# Substitutions in a minibinder against a DUF7723 protein

The starting design was an 89-residue minibinder modeled against a DUF7723 domain-containing protein from Eubacteriales. It sat with its first strand paired along a target strand, while its second strand and second helix lay against a neighboring target helix.

Target sequence, possibly one domain of the protein: MQLDIKDVADAADMIINGYAYTQEGKYIRILNLNRPNHAAVIYDDKIVETNMDDIENQIVLDYYLNNKQFMED

Starting binder sequence: SDLSLEEAIDVFAGAVEAAKKGAPGVAYFRVGDHPMAFPLNATKDEARVIKAAFRVMKKRGVSAEEALELIKSDPEVREEFMRIYLSLQ

A model of the two together, with the target as the first chain:
């Protein structure tokens, strides 16, 4: 794993409870900064790619849906 | 109904203080070139205040603390902040 957690955190548009959300066009990339092998992608308000379980996916999706209003632009 | 200017300033100031303390239960956002945080579970009016604060930060290119200071001390920035707040749903 060659992931630089500080770079991901510094580039993130939103961070909630250790989850970094980075907007790339219409996709939102999610990384668990505390467990950096755990990642997902949101498109059209749904998780479309993930290596996390259903519980963690629900948590990160709910965080996004409840707070995306603050991610303007 | 809408918050008063003093209530809106208190909401923004509280978010700035929560961010400085590293309080649990905050969300962090990139606002232009500056970070900002506020507690999760904001009410509708608190969310409107935070969005107005973000727009002042972006327009002025300043940090949250600088924006708060400007809103308190500069009538033009204060009027802009309240105008944005009142325009939001």
């Amino acid at each position: 794993m060659q992931l630089d957690i500080k770079d991901v955190a510094d580039a993130a548009d939103m961070i909630i409870n250790g989850y970094a959300y980075t907007q790339e066009g219409k996709y939102i990339r999610i990384l668990n900064l505390n467990r950096p092998n755990h990642a997902a992608v949101i498109y059209d308000d749904k998780i479309v790619e993930t290596n996390m379980d259903d519980i963690e996916n629900q948590i990160v999706l709910d965080y996004y849906l409840n707070n995306k209003q603050f991610m303007e632009d | 109904s809408d918050l008063s200017l003093e209530e809106a300033i208190d909401v923004f100031a509280g978010a700035v203080e929560a961010a400085k303390k590293g309080a649990p239960g905050v969300a962090y956002f990139r606002v232009g070139d500056h970070p900002m945080a506020f507690p999760l579970n904001a009410t509708k009016d608190e969310a409107r205040v935070i969005k107005a604060a973000f727009r002042v930060m972006k327009k002025r290119g300043v940090s949250a603390e600088e924006a708060l200071e400007l809103i308190k001390s500069d009538p033009e920035v204060r009027e802009e902040f309240m105008r944005i707040y009142l325009s939001l749903q």

Binder Y28 and R30 made backbone hydrogen bonds with target I15 and D13, respectively, and R30 also formed a salt bridge with D13. Binder A27 and L40 rested against target I16, and binder F29 against target M14. Binder F29, F38, A47, I50 and K51 surrounded the ring of target F70. On the second helix, K51 also hydrogen bonded to target Q69, and K58 formed a salt bridge with target D73.

All structures and binding effects here were computed, and none was tested by experiment.

## The binder's strands and adjoining loop

In round 1, F to Y at position 38 sent computed binding down. F38, on the binder's second strand, had rested against target F70. The tyrosine variant could not be placed reliably, leaving no new contacts to interpret. The added hydroxyl may have been hard to accommodate in such nonpolar surroundings.

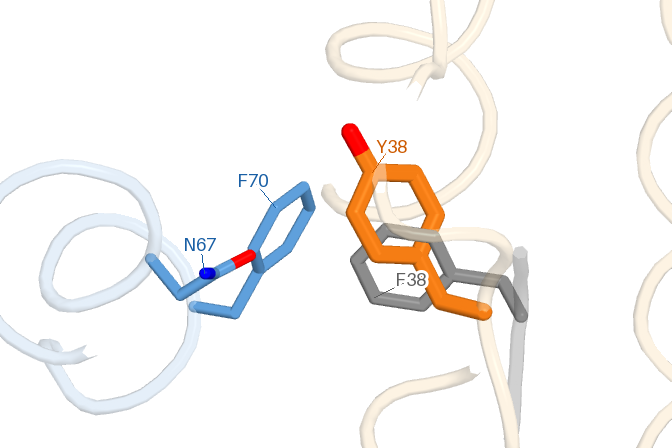
F to Y at binder position 38 near target N67 and F70, with the old side chain gray, the new one orange and target residues blue. Only one of the repeated predictions is pictured each time, with dashes for its possible hydrogen bonds; the text counts only contacts that most of the models share.

Round 2, R to F at position 30, was strongly disfavored by the calculation. The first-strand arginine had engaged target D13 through both backbone and charge. Phenylalanine offers an aspartate neither a positive charge nor a side-chain hydrogen bond, a plausible cause, although the variant's binding mode was too uncertain to confirm it.

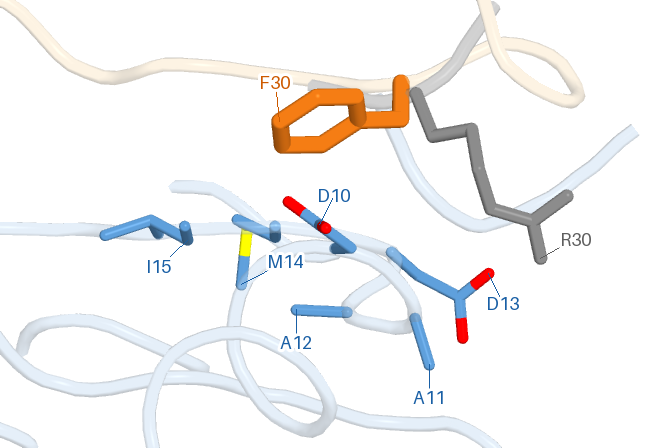
R to F at binder position 30, with target residues D10 through I15.

With L to F at position 40 in round 3, computed binding stayed about level. The loop leucine had contacted target I16, and phenylalanine kept that contact while extending to target Y63. There was evidently room for a ring, but the extra reach brought no predicted benefit, so leucine stayed.

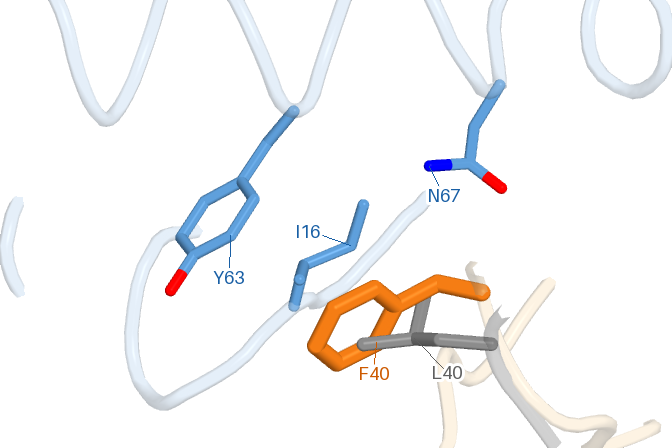
L to F at binder position 40, with target I16, Y63 and N67.

Round 4 introduced A to F at position 27, which was expected to reduce affinity sharply. The alanine methyl on the pairing strand had fitted against target I16, and the variant gave no trustworthy complex. A ring probably needed more space than the paired strands allowed. The starting design remained the current lead.

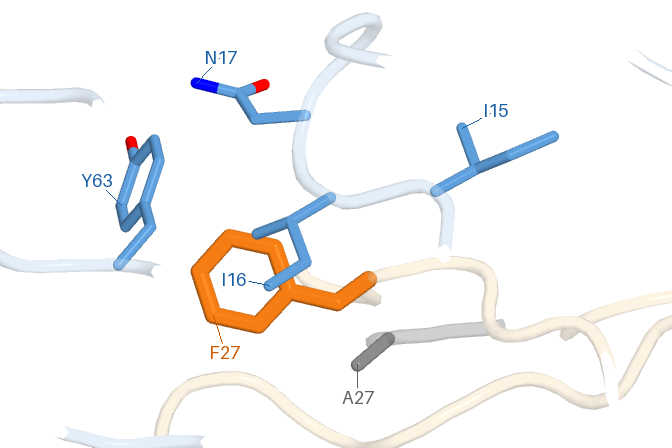
A to F at binder position 27, with target I15, I16, N17 and Y63.

## The second helix and the target's C-terminal end

Computed binding went up in round 5 with F to Q at position 54. The phenylalanine had only grazed target F70, whereas glutamine hydrogen bonded to that residue's backbone. An amide seemed to suit this polar spot better than a loosely placed ring. Elsewhere, binder F29 gained contact with target N67, and binder R30 exchanged its salt bridge to target D13 for a hydrogen bond to the backbone of target D10. The Q54 variant became the current lead.

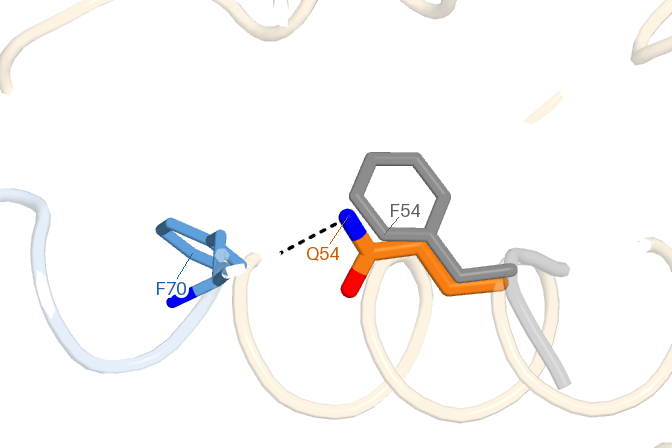
F to Q at binder position 54, with target F70.

The calculation disfavored round 6, R to V at position 55. Neither residue held a steady contact with the target. Binder R30 regained its salt bridge with target D13 and bonded to the backbone of target A11, so the contacts did not explain the decline. Valine's branched side chain is poorly suited to helices, which may have mattered.

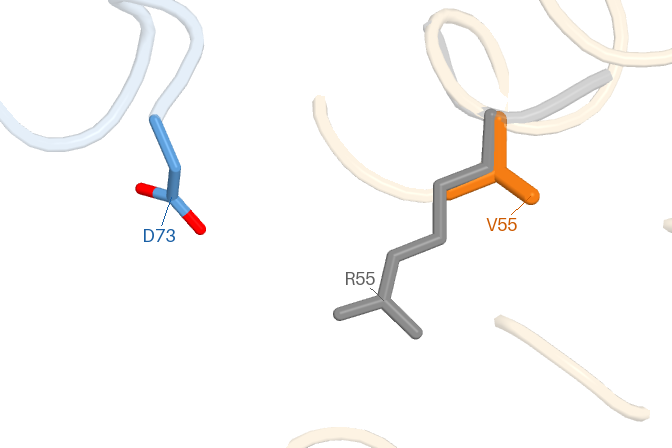
R to V at binder position 55, with target D73.

## Along the target's strand

Round 7 changed P to W at position 35, and computed binding rose substantially. Proline, on the binder's second strand, had made no lasting target contact, while tryptophan lay across target A12, D13 and I15. Binder K51 also settled against target Q69. The indole covered more target surface, but replacing proline also restored a backbone NH and may have relaxed the strand. W35 joined Q54 in the current lead.

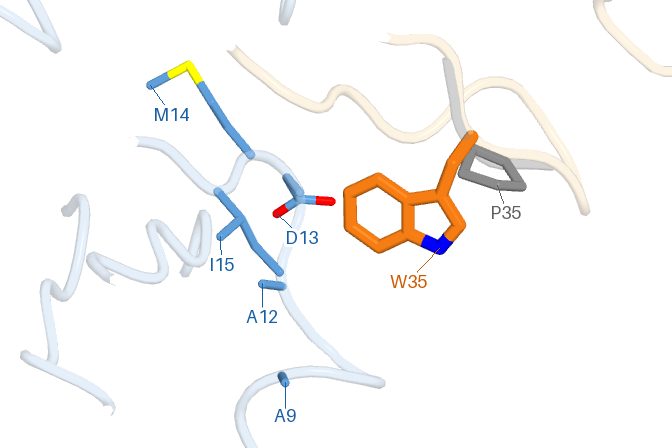
P to W at binder position 35, with target A9, A12, D13, M14 and I15.

R to M at position 30, in round 8, was expected to reduce affinity. Methionine preserved the backbone pairing and side-chain packing with target D13 but lost arginine's hydrogen bonds to the backbone of target D10 and A12. This suggested that a long side chain also needed a tip able to donate hydrogen bonds.

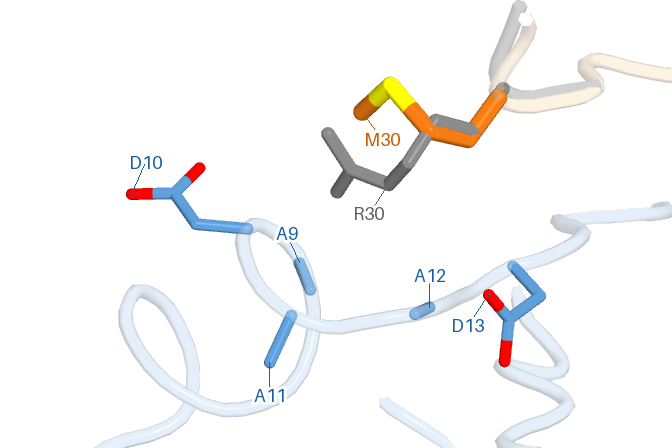
R to M at binder position 30, with target residues A9 through D13.

In round 9, F to M at position 29 lowered computed binding. From the first strand, the ring had spanned target M14, N67 and F70, of which methionine retained only F70. Binder F38 picked up the contacts with target M14 and N67, apparently without compensating. A broad, rigid ring seemed better at bridging the target's strand and helix.

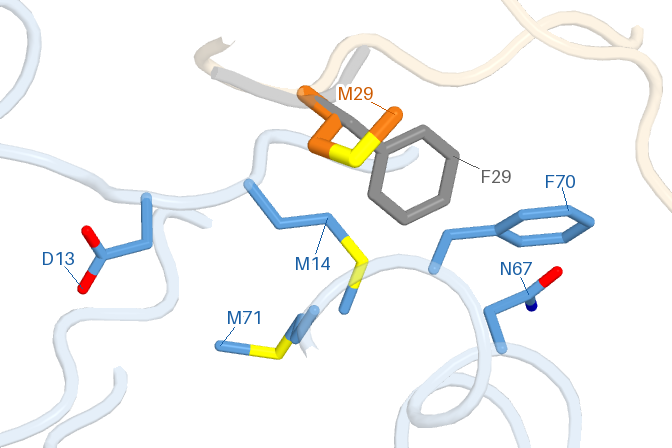
F to M at binder position 29, with target D13, M14, N67, F70 and M71.

Computed binding fell steeply after V to Y at position 26 in round 10. The first-strand valine had brushed target I15 and N17, and tyrosine brushed only I15. Binder K51 also lost its hydrogen bond to target Q69. These modest changes hardly accounted for so large a drop; the bulky ring may have disturbed the binder's own packing.

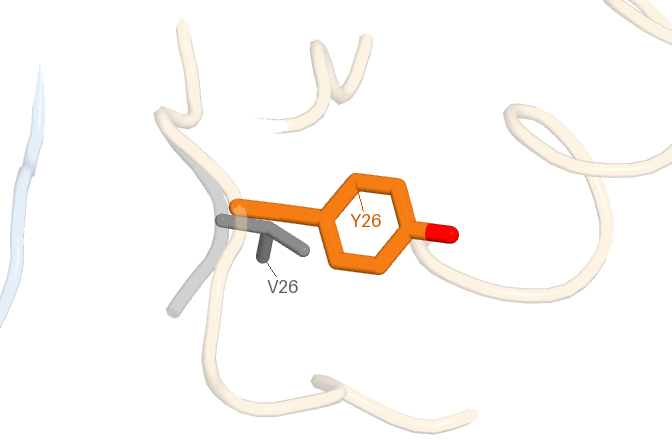
V to Y at binder position 26, with no target residue near enough to be drawn.

Round 11, W to L at position 35, left computed binding essentially unchanged. Leucine kept none of tryptophan's steady contacts with target A12, D13 and I15, though binder Y28 now leaned on target I15. The gain in round 7 may therefore have owed more to removing proline than to adding the indole. The current lead kept W35.

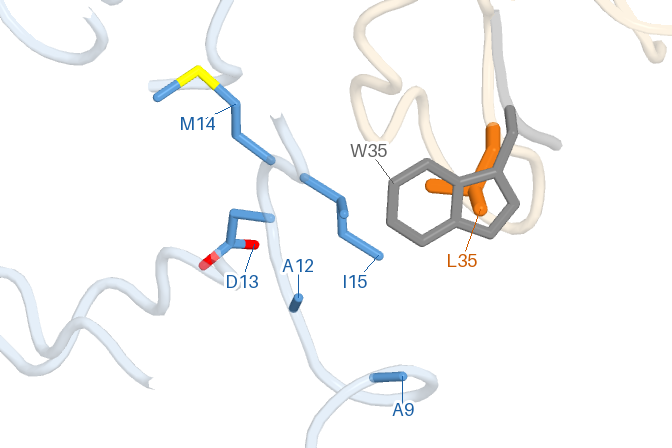
W to L at binder position 35, with target A9, A12, D13, M14 and I15.

## Around target F70

In round 12, the calculation strongly disfavored K to W at position 51. This second-helix lysine had lain along target Q69 and F70 and hydrogen bonded to Q69. Tryptophan contacted only F70, and binder A47 lost its own contact with that ring. Lysine's slender chain and polar tip probably served the two target residues in a way a bulky indole could not.

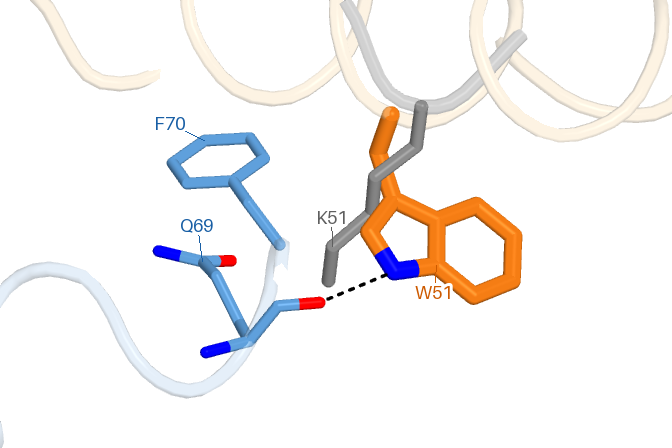
K to W at binder position 51, with target Q69 and F70.

Round 13 brought F to I at position 38, a substitution expected to enhance affinity. In the current lead, F38 no longer touched the target consistently, and isoleucine restored contact with target F70. Being compact, nonpolar and well suited to strands, it may have fitted better than either phenylalanine or tyrosine. Binder K51 moved its hydrogen bond to the backbone of target Q69, while binder F29 and A47 lost contact with target N67 and F70, respectively. I38 was carried forward.

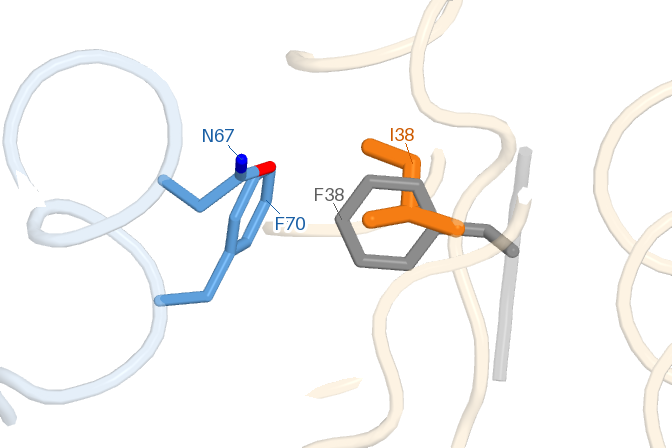
F to I at binder position 38, with target N67 and F70.

The calculation favored I to F at position 50 in round 14. Isoleucine had sat against target F70, yet phenylalanine only skimmed it. The gains lay elsewhere: binder F29 reached target N67 and M71, and the backbone of binder loop residue G32 hydrogen bonded to target E72. Binder K51 lost its bond to the backbone of target Q69. The larger residue probably acted indirectly, adjusting how the second helix and the strands sat together. F50 entered the current lead.

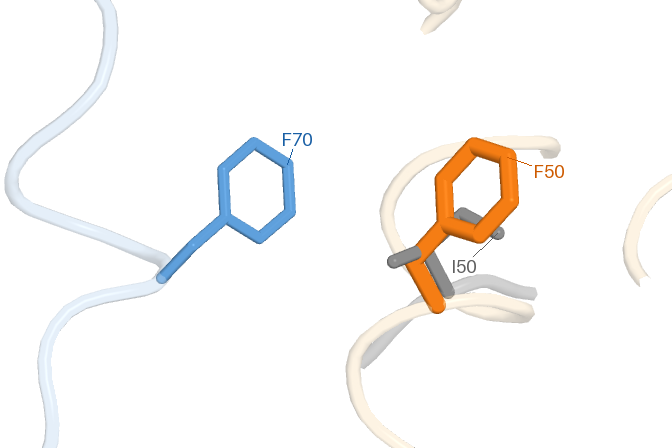
I to F at binder position 50, with target F70.

After F to V at position 50 in round 15, computed binding went down. Valine restored close contact with target F70, and binder K51 bonded to the backbone of target Q69 and E72. However, binder F29 lost target N67 and M71, and binder G32 lost its bond to target E72. This reversal supported the idea that bulk at position 50 mattered through its effect on other contacts.

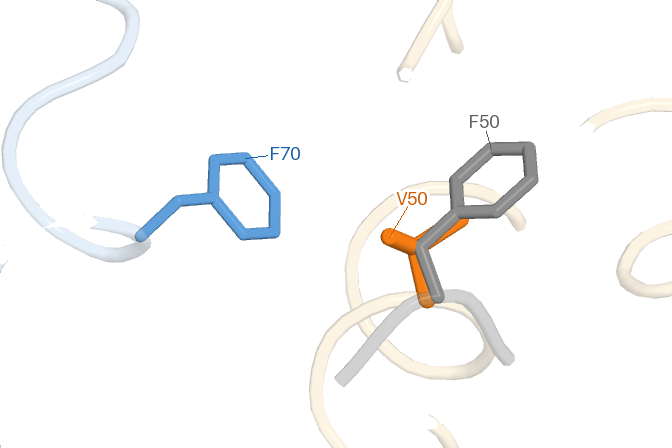
F to V at binder position 50, with target F70.

## The first helix and the polar rim

Round 16, V to I at position 11, made no appreciable difference to computed binding. Neither side chain, on the binder's first helix, engaged the target steadily. An extra carbon outside the interface appeared to be tolerated, and V11 was retained.

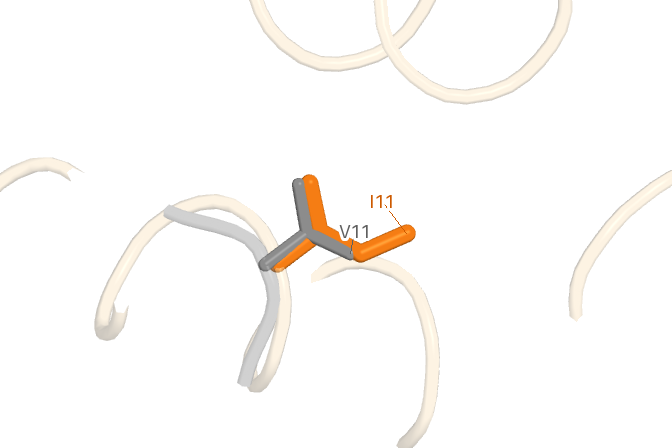
V to I at binder position 11, with no target residue near enough to be drawn.

In round 17, R to Y at position 30 was expected to reduce affinity. Tyrosine maintained the pairing and packing with target D13 but lost arginine's bonds to the backbone of target D10 and A12. The bond from binder G32 to target E72 also disappeared. A hydroxyl on a rigid ring apparently could not replace a guanidinium group on a flexible chain.

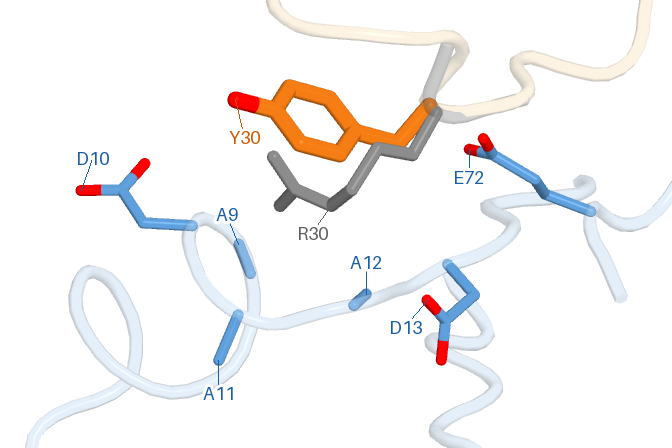
R to Y at binder position 30, with target A9 through D13 and E72.

Computed binding held roughly steady with K to H at position 58 in round 18. In the current lead, this second-helix lysine formed a salt bridge with target E72. Histidine, shorter and mostly neutral, made only glancing contact there. The ion pair seemed to contribute little, as is common when water can reach both charges.

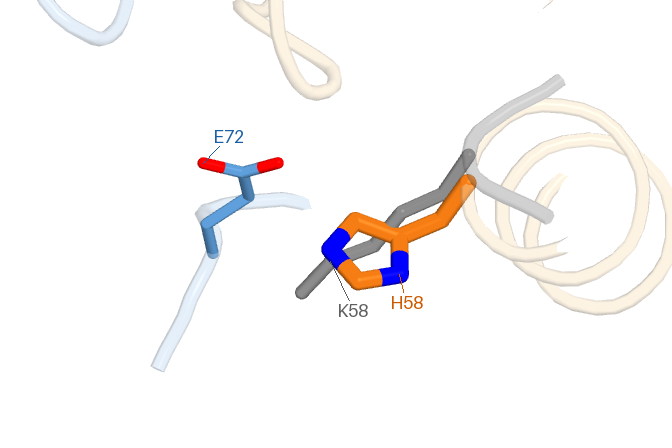
K to H at binder position 58, with target E72.

Round 19, K to N at position 58, was neither favored nor disfavored. Asparagine likewise traded the salt bridge for a faint contact with target E72, reinforcing the inference that this charge was dispensable. The current lead kept K58.

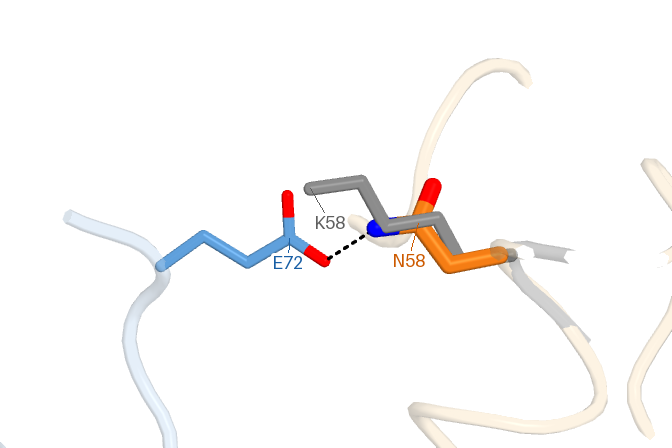
K to N at binder position 58, with target E72.

## The assembled interface

The best design overall came from round 14, and its computed binding was far above that of the start. It combined P to W at position 35, F to I at position 38, I to F at position 50 and F to Q at position 54. Its interface was predicted with confidence.

Final binder sequence: SDLSLEEAIDVFAGAVEAAKKGAPGVAYFRVGDHWMAIPLNATKDEARVFKAAQRVMKKRGVSAEEALELIKSDPEVREEFMRIYLSLQ

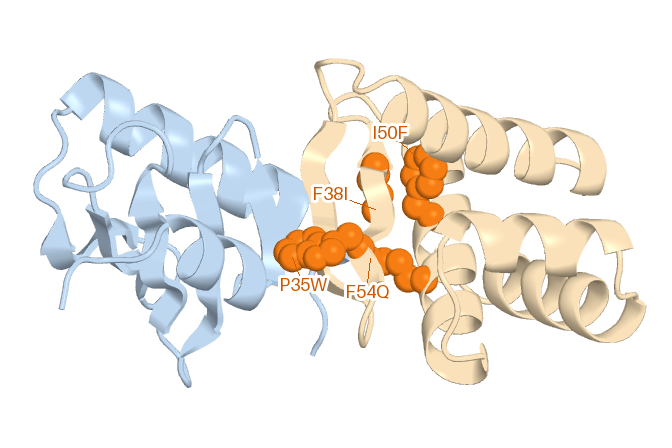
The whole final complex, with the target pale blue, the binder pale orange and side chains that differ from the start as orange spheres.

The predictions favored a binder that paired its backbone with target D13 and I15 while enclosing target F70. On the binder's pairing strand, they preferred a small residue at position 27 against target I16, phenylalanine at 29 to span target M14, N67, F70 and M71, and arginine at 30 to bond with the backbone of target D10 and A12. On the second strand, they favored replacing proline at 35, where tryptophan and leucine performed similarly, and placing a compact isoleucine at 38. On the second helix, they preferred a bulky phenylalanine at 50, lysine at 51 along target Q69 and F70, and glutamine at 54 for the backbone of target F70.

The substitutions tried at binder positions 11, 40 and 58 made little computed difference. The calculations argued against the aromatic residues tested at 26, 27, 30 and 51, tyrosine at 38, methionine at 29 or 30, and valine at 50 or 55.